# Editing a minibinder against a Bordetella DUF1090 protein

The starting design is a 67-residue minibinder that rests its first and third helices against a largely helical site on a DUF1090 domain-containing protein from Bordetella.

Target: MRRITLASFVLGSALASSTALAQESPLRGCAAKKQSIERELTHAREHGNSNRVRGLEKALAAAQDCDDASLQRERQEKVRDAEKKVKEREEELAEEKAEGKRKDIQKAERKLKEAQDELAAARADVHR

Starting design: MSEEEPRRLFDEVLEGFLPIAKEAEKKGLTKEEQKEKFLEFAKNHPEVEDPEQMFENLLLYWKIMNQ

Here is the predicted structure of the unmutated complex.
């Protein structure tokens, strides 16, 4: 008889899923930002990076005054700024293609890719 | 351990870095262009033993403050 055990599966599932608290999500916004800075600070201290530690200490001190509404507004502004930069890089690439110099086209393509990556990161930040 | 002198140095160099970082964001400078401007400024701070490493640490601070 192998009845090990509906209780074991249920218990494992309940622990893995955590009915209420885990479903309410991990930290977001200012709280998540402070937690991330604290993790980075711990890592920098362990590696003896004193200048990195100082920068992270200043960032953590500033994060104590973090306001979620202001943080979200700033993140939305960065999305708009990144969208503008992508458009500018697209226009610059079109100009280089019209001139025909291969090395200049490749540089403009790299700058466009960088701007697109920045935009993707800014959009992701809105949801952190 | 006393961290007063390293903190003072970081803070002083940060004051010169911030205008460069703001210009870089406004004008869309590449990281390399931003680094070149910082290294020129850092000539005023010969006590900084590794200016390129300092740039990376200041850039990390800037990114955190703006994310």
């Amino acid at each position: 008889m192998r009845r090990i055990t509906l209780a074991s599966f249920v218990l494992g599932s309940a622990l893995a899923s955590s009915t209420a608290l885990a479903q309410e999500s991990p930290l977001r916004g200012c709280a998540a930002k402070k937690q991330s800075i604290e993790r980075e600070l711990t890592h920098a201290r362990e590696h003896g990076n004193s200048n990195r530690v100082r920068g992270l200490e200043k960032a953590l001190a500033a994060a104590q005054d973090c306001d979620d509404a202001s943080l979200q507004r700033e993140r939305q502004e960065k999305v708009r700024d990144a969208e503008k930069k992508v458009k500018e890089r697209e226009e610059e690439l079109a100009e280089e293609k019209a001139e025909g110099k291969r090395k200049d086209i490749q540089k403009a393509e790299r700058k466009l890719k960088e701007a697109q990556d920045e935009l993707a990161a800014a959009r992701a930040d809105v949801h952190r | 351990m006393s961290e007063e002198e390293p903190r003072r140095l970081f803070d002083e160099v940060l004051e010169g870095f911030l205008p460069i970082a703001k210009e870089a964001e406004k004008k869309g400078l590449t990281k390399e262009e931003q680094k070149e401007k910082f290294l020129e400024f850092a000539k005023n701070h010969p006590e900084v033993e590794d200016p390129e490493q300092m740039f990376e640490n200041l850039l990390l601070y800037w990114k955190i403050m703006n994310q």

On binder helix 1, F10 lies across target N51, R54, G55 and K58, with R7 and D11 forming salt bridges beside it. Helix 3 runs from target N51 and R52 toward A59 and A62. All structures and binding outcomes here are computed predictions, with no measurements behind them.

Each step edits the incumbent, the best design so far.

## Step 1: L60->F

Problem: Binder L60, on helix 3, touches only target R52. What does an aromatic ring do here?

Solution: The design is predicted to bind more tightly. F60 keeps the contact with target R52 and also reaches E40 and L56, probably because its broad face covers surface that leucine leaves open. The edit joins the incumbent.

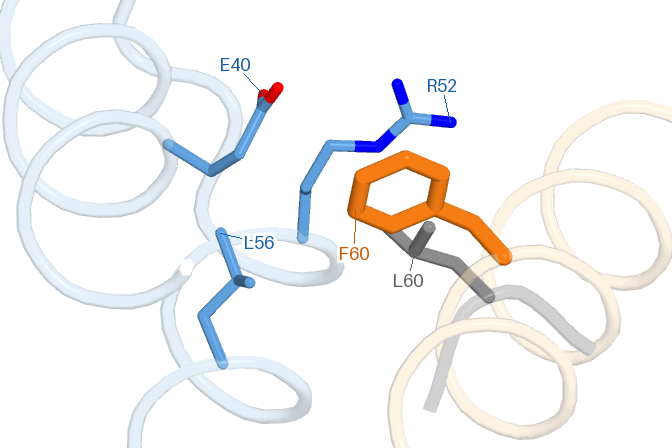
L60->F beside target E40, R52 and L56, with the old side chain gray, the new one orange and target residues blue. Throughout, dashed lines are the polar contacts of just the one model drawn; some don't hold up in repeat predictions, and the text doesn't count them.

## Step 2: R7->K

Problem: Binder R7, on helix 1, forms a salt bridge with target E57 and lies against the like-charged R54. How does lysine compare?

Solution: The edit is predicted to be neutral, so the incumbent stays. K7 remains against target R54 but loses the bridge, suggesting that this charge pair contributes little overall.

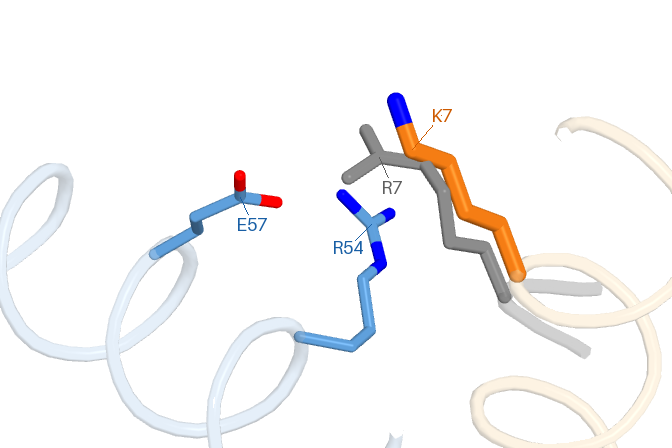
R7->K with target R54 and E57.

## Step 3: Y61->L

Problem: Binder Y61, on helix 3, rests on target G55 and K58. What happens with leucine?

Solution: Predicted binding is weaker. L61 touches only target G55, and several contacts elsewhere disappear. Leucine probably covers less surface and has no polar group to compensate.

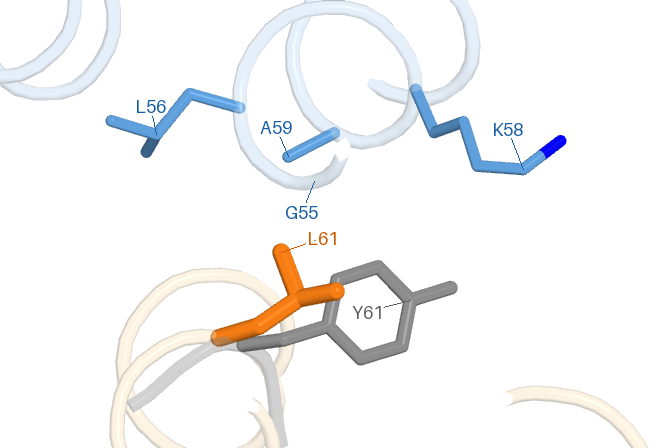
Y61->L near target G55, L56, K58 and A59.

## Step 4: K31->R + N57->D

Problem: Binder K31, on helix 2, makes a backbone hydrogen bond to target E114. Binder N57, on helix 3, touches target N51 and hydrogen-bonds to R52. What follows from arginine at 31 and aspartate at 57?

Solution: Predicted binding is stronger, and both edits enter the incumbent. R31 keeps the backbone bond, while D57 forms a salt bridge with target R52 and a hydrogen bond to N51. The new charge pair is a plausible cause, but neither edit is tested alone.

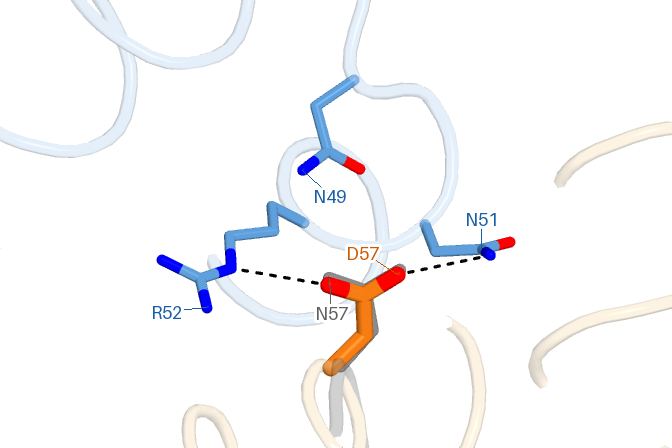
N57->D with target N49, N51 and R52.

## Step 5: F10->V + D11->N

Problem: On binder helix 1, F10 covers target N51, R54, G55 and K58, and D11 forms salt bridges with R54 and K58. How do a smaller valine and an uncharged asparagine fare?

Solution: The design is predicted to bind far more weakly. V10 only grazes target N51 and R54, N11 offers a hydrogen bond to R54 in place of the bridges, and the binder shifts. Lost packing and lost charge pairing may both contribute.

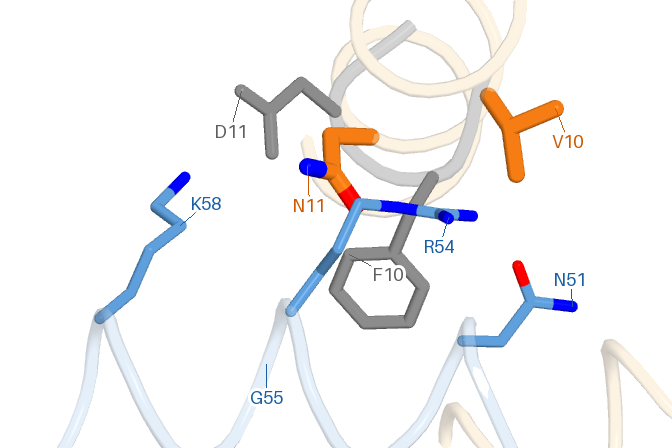
F10->V + D11->N beside target N51, R54, G55 and K58.

## Step 6: M54->L + M65->Y

Problem: On binder helix 3, M54 contacts target N51, and M65 lies over target A59 and A62. What if they become leucine and tyrosine?

Solution: The pair is predicted to be deleterious. L54 hardly reaches target N51, while Y65 loses target A59 but keeps A62 and a backbone bond to K33. Flexible methionines may fit these surfaces better, though either edit could be responsible.

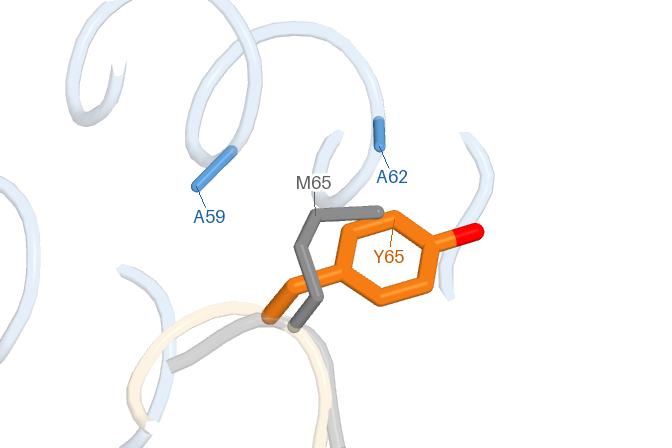
M65->Y with target A59 and A62.

## Step 7: N66->I

Problem: Binder N66, at the end of helix 3, makes a backbone hydrogen bond to target K78. Does a nonpolar side chain matter?

Solution: Predicted binding is about the same, and the edit is not kept. I66 retains the bond, which needs no particular side chain, and adds packing against target K78 to no evident benefit.

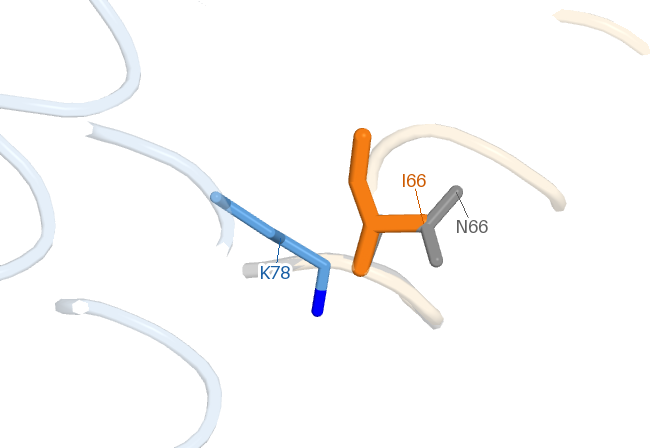
N66->I beside target K78.

## Step 8: E33->A + E56->Y

Problem: Binder E33, on helix 2, forms a salt bridge with target K107, while binder E56, on helix 3, brushes target R52. What comes of replacing both acids?

Solution: Predicted binding is weaker. Neither A33 nor Y56 holds a lasting contact with the target. Removing negative charge near basic residues may be the cost, though the two effects cannot be separated.

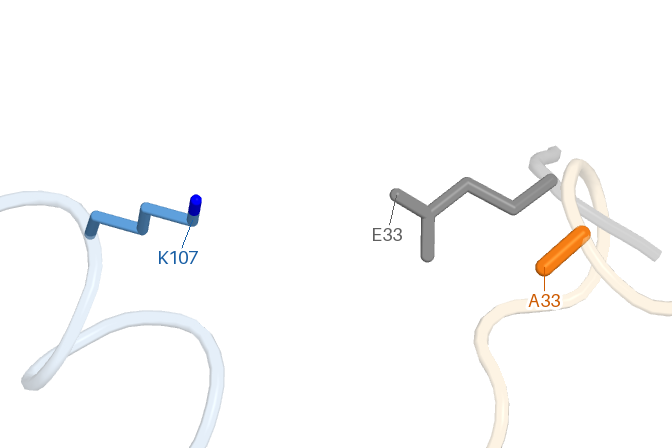
E33->A with target K107.

## Step 9: F10->W

Problem: Binder F10 spans target N51, R54, G55 and K58. How does a larger ring sit there?

Solution: The design is predicted to bind more weakly. W10 touches the same residues and adds a hydrogen bond to the backbone of target N51, while binder D57 loses its bond to that residue. The bulk may disturb its neighbours, but the mixed gains and losses give no clear explanation.

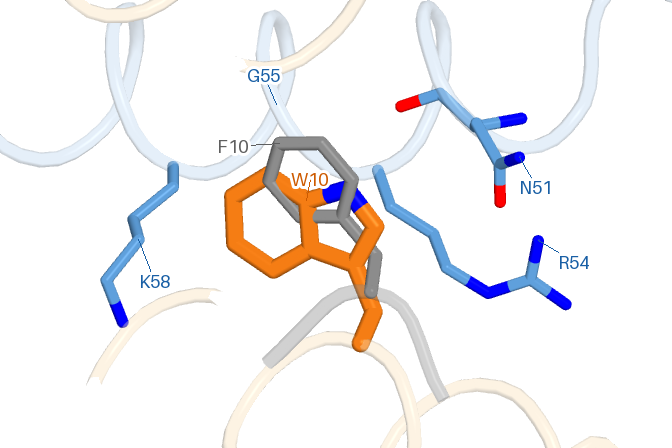
F10->W against target N51, R54, G55 and K58.

## Step 10: R7->H + F60->W

Problem: Binder R7 meets target R54 and E57, and binder F60 covers target E40, R52 and L56. What do histidine and tryptophan change?

Solution: Together they are predicted to be deleterious. H7 loses the bridge to target E57, and W60 loses contact with target E40. Losing that bridge makes little difference in step 2, which hints at a poor tryptophan fit without ruling out histidine.

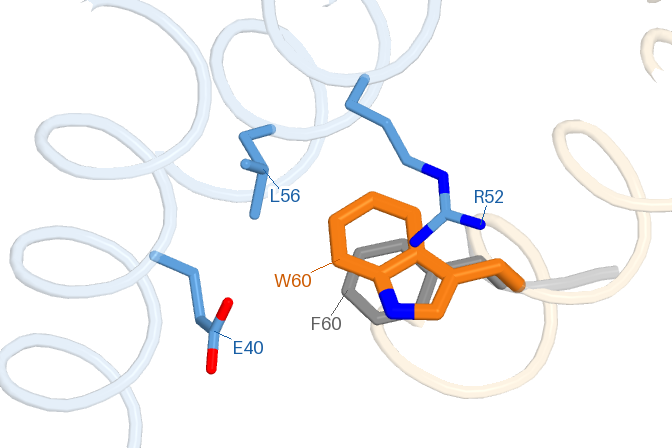
F60->W near target E40, R52 and L56.

## Step 11: E33->D

Problem: Binder E33 pairs with target K107. Does the length of the acid matter?

Solution: Predicted binding is essentially unchanged, so E33 stays. D33 makes the same salt bridge, suggesting that charge matters more than reach here.

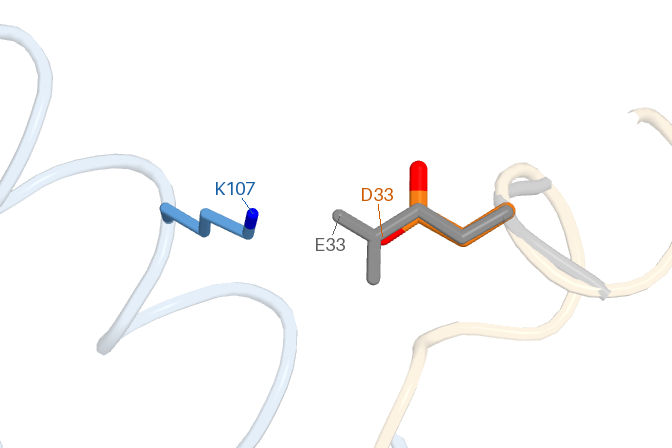
E33->D beside target K107.

## Step 12: F10->Y

Problem: The ring of binder F10 sits on target N51, R54, G55 and K58. What does adding a hydroxyl do?

Solution: The edit is predicted to be neutral and is not carried forward. Y10 loses target K58 but still covers the others. A single six-membered ring seems to suit this patch.

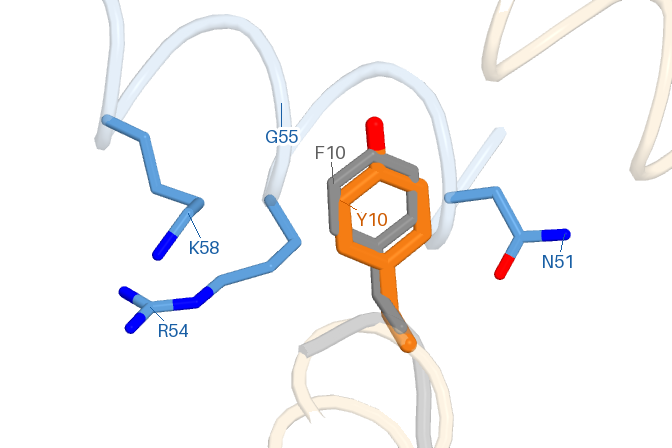
F10->Y with target N51, R54, G55 and K58.

## Step 13: Y61->N

Problem: Binder Y61 leans on target G55 and K58. How does a small polar residue compare?

Solution: Predicted binding holds about level, and the incumbent stands. N61 touches target G55 and hydrogen-bonds to the backbone of target N51. That bond, which leucine's side chain cannot make, may offset the lost ring.

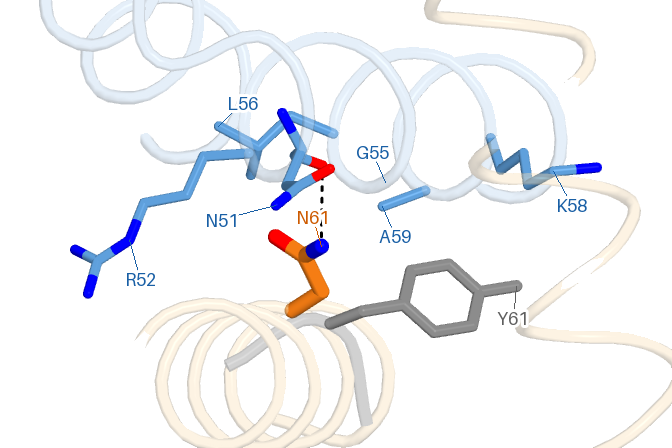
Y61->N among target N51, R52, G55, L56, K58 and A59.

## Step 14: D11->W

Problem: Binder D11 pairs with both target R54 and K58. What happens when a large aromatic takes its place?

Solution: Predicted binding is far weaker. W11 lies against both residues, but the salt bridges are gone and binder F10 loses target K58. Packing apparently cannot replace a negative charge between two positive side chains.

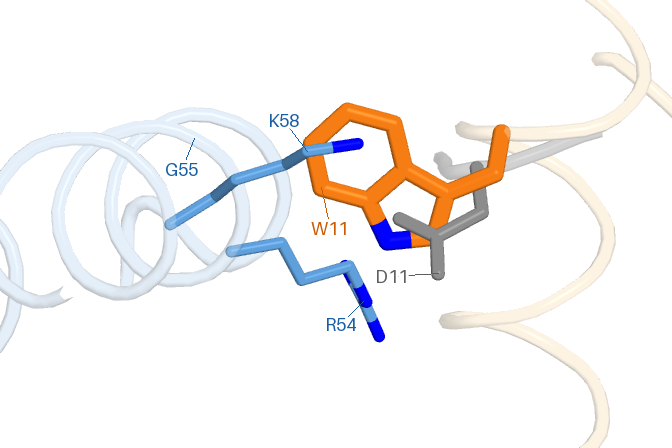
D11->W beside target R54, G55 and K58.

## Step 15: Y61->H

Problem: Binder Y61 contacts target G55 and K58. What about a smaller, polar ring?

Solution: Histidine is predicted to be neutral, so Y61 remains. The binder shifts, and H61 both touches target G55 and hydrogen-bonds to its backbone. As with asparagine, a polar bond may make up for reduced packing.

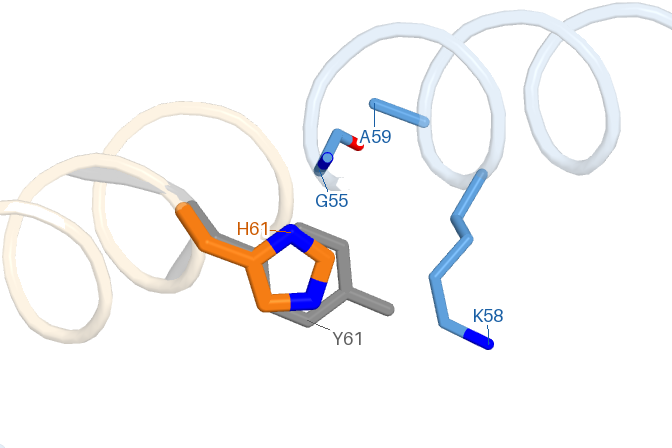
Y61->H with target G55, K58 and A59.

## Step 16: A42->L + F60->L

Problem: Binder A42, on helix 2, has no consistent target contact, while binder F60 meets target E40, R52 and L56. What does leucine at both positions do?

Solution: The design is predicted to bind more weakly. L42 still makes no stable contact, and L60 reaches only target R52. This mirrors step 1, so losing the ring is the likely cause, although an effect of L42 remains possible.

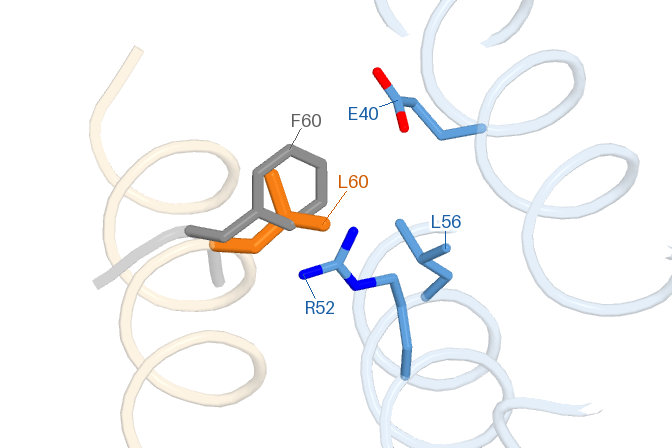
F60->L near target E40, R52 and L56.

## The final design: K31->R + N57->D + L60->F

The best design carries the edits from steps 1 and 4. It is predicted to bind far more tightly than the start, and its interface is modelled with confidence.

Final design: MSEEEPRRLFDEVLEGFLPIAKEAEKKGLTREEQKEKFLEFAKNHPEVEDPEQMFEDLLFYWKIMNQ

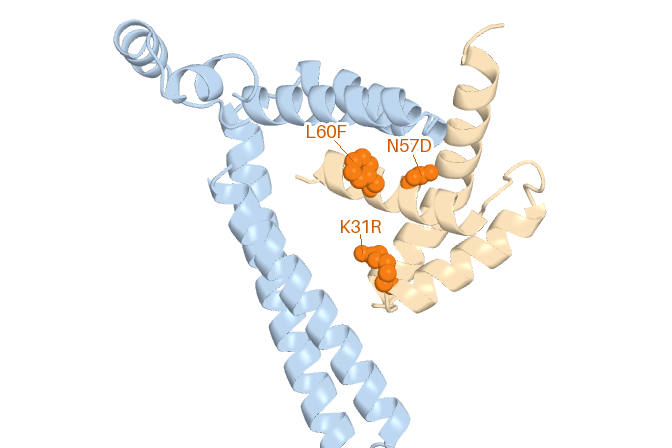
The final complex, with the target pale blue, the binder pale orange and the side chains from K31->R, N57->D and L60->F as orange spheres.

## What this target wants

The predictions favor acids facing the target's basic residues, with medium-sized aromatic rings alongside. On binder helix 1, that means aspartate at 11 for target R54 and K58, and phenylalanine or tyrosine at 10 over target G55. On helix 3, it means phenylalanine at 60 against target E40, R52 and L56, and probably aspartate at 57 for target R52, though that edit is only tested together with K31->R. On helix 2, either acid at 33 reaches target K107.

Binder position 61 accepts tyrosine or a polar residue that bonds to the target backbone, and lysine at 7 and isoleucine at 66 are tolerated. The methionines at 54 and 65 are worth keeping, on the evidence of one paired edit.

The predictions argue against tryptophan at 10, leucine at 60 or 61, and possibly tryptophan at 60. Above all, they favor keeping the acid at binder position 11, since both designs that lack it show large losses in predicted binding.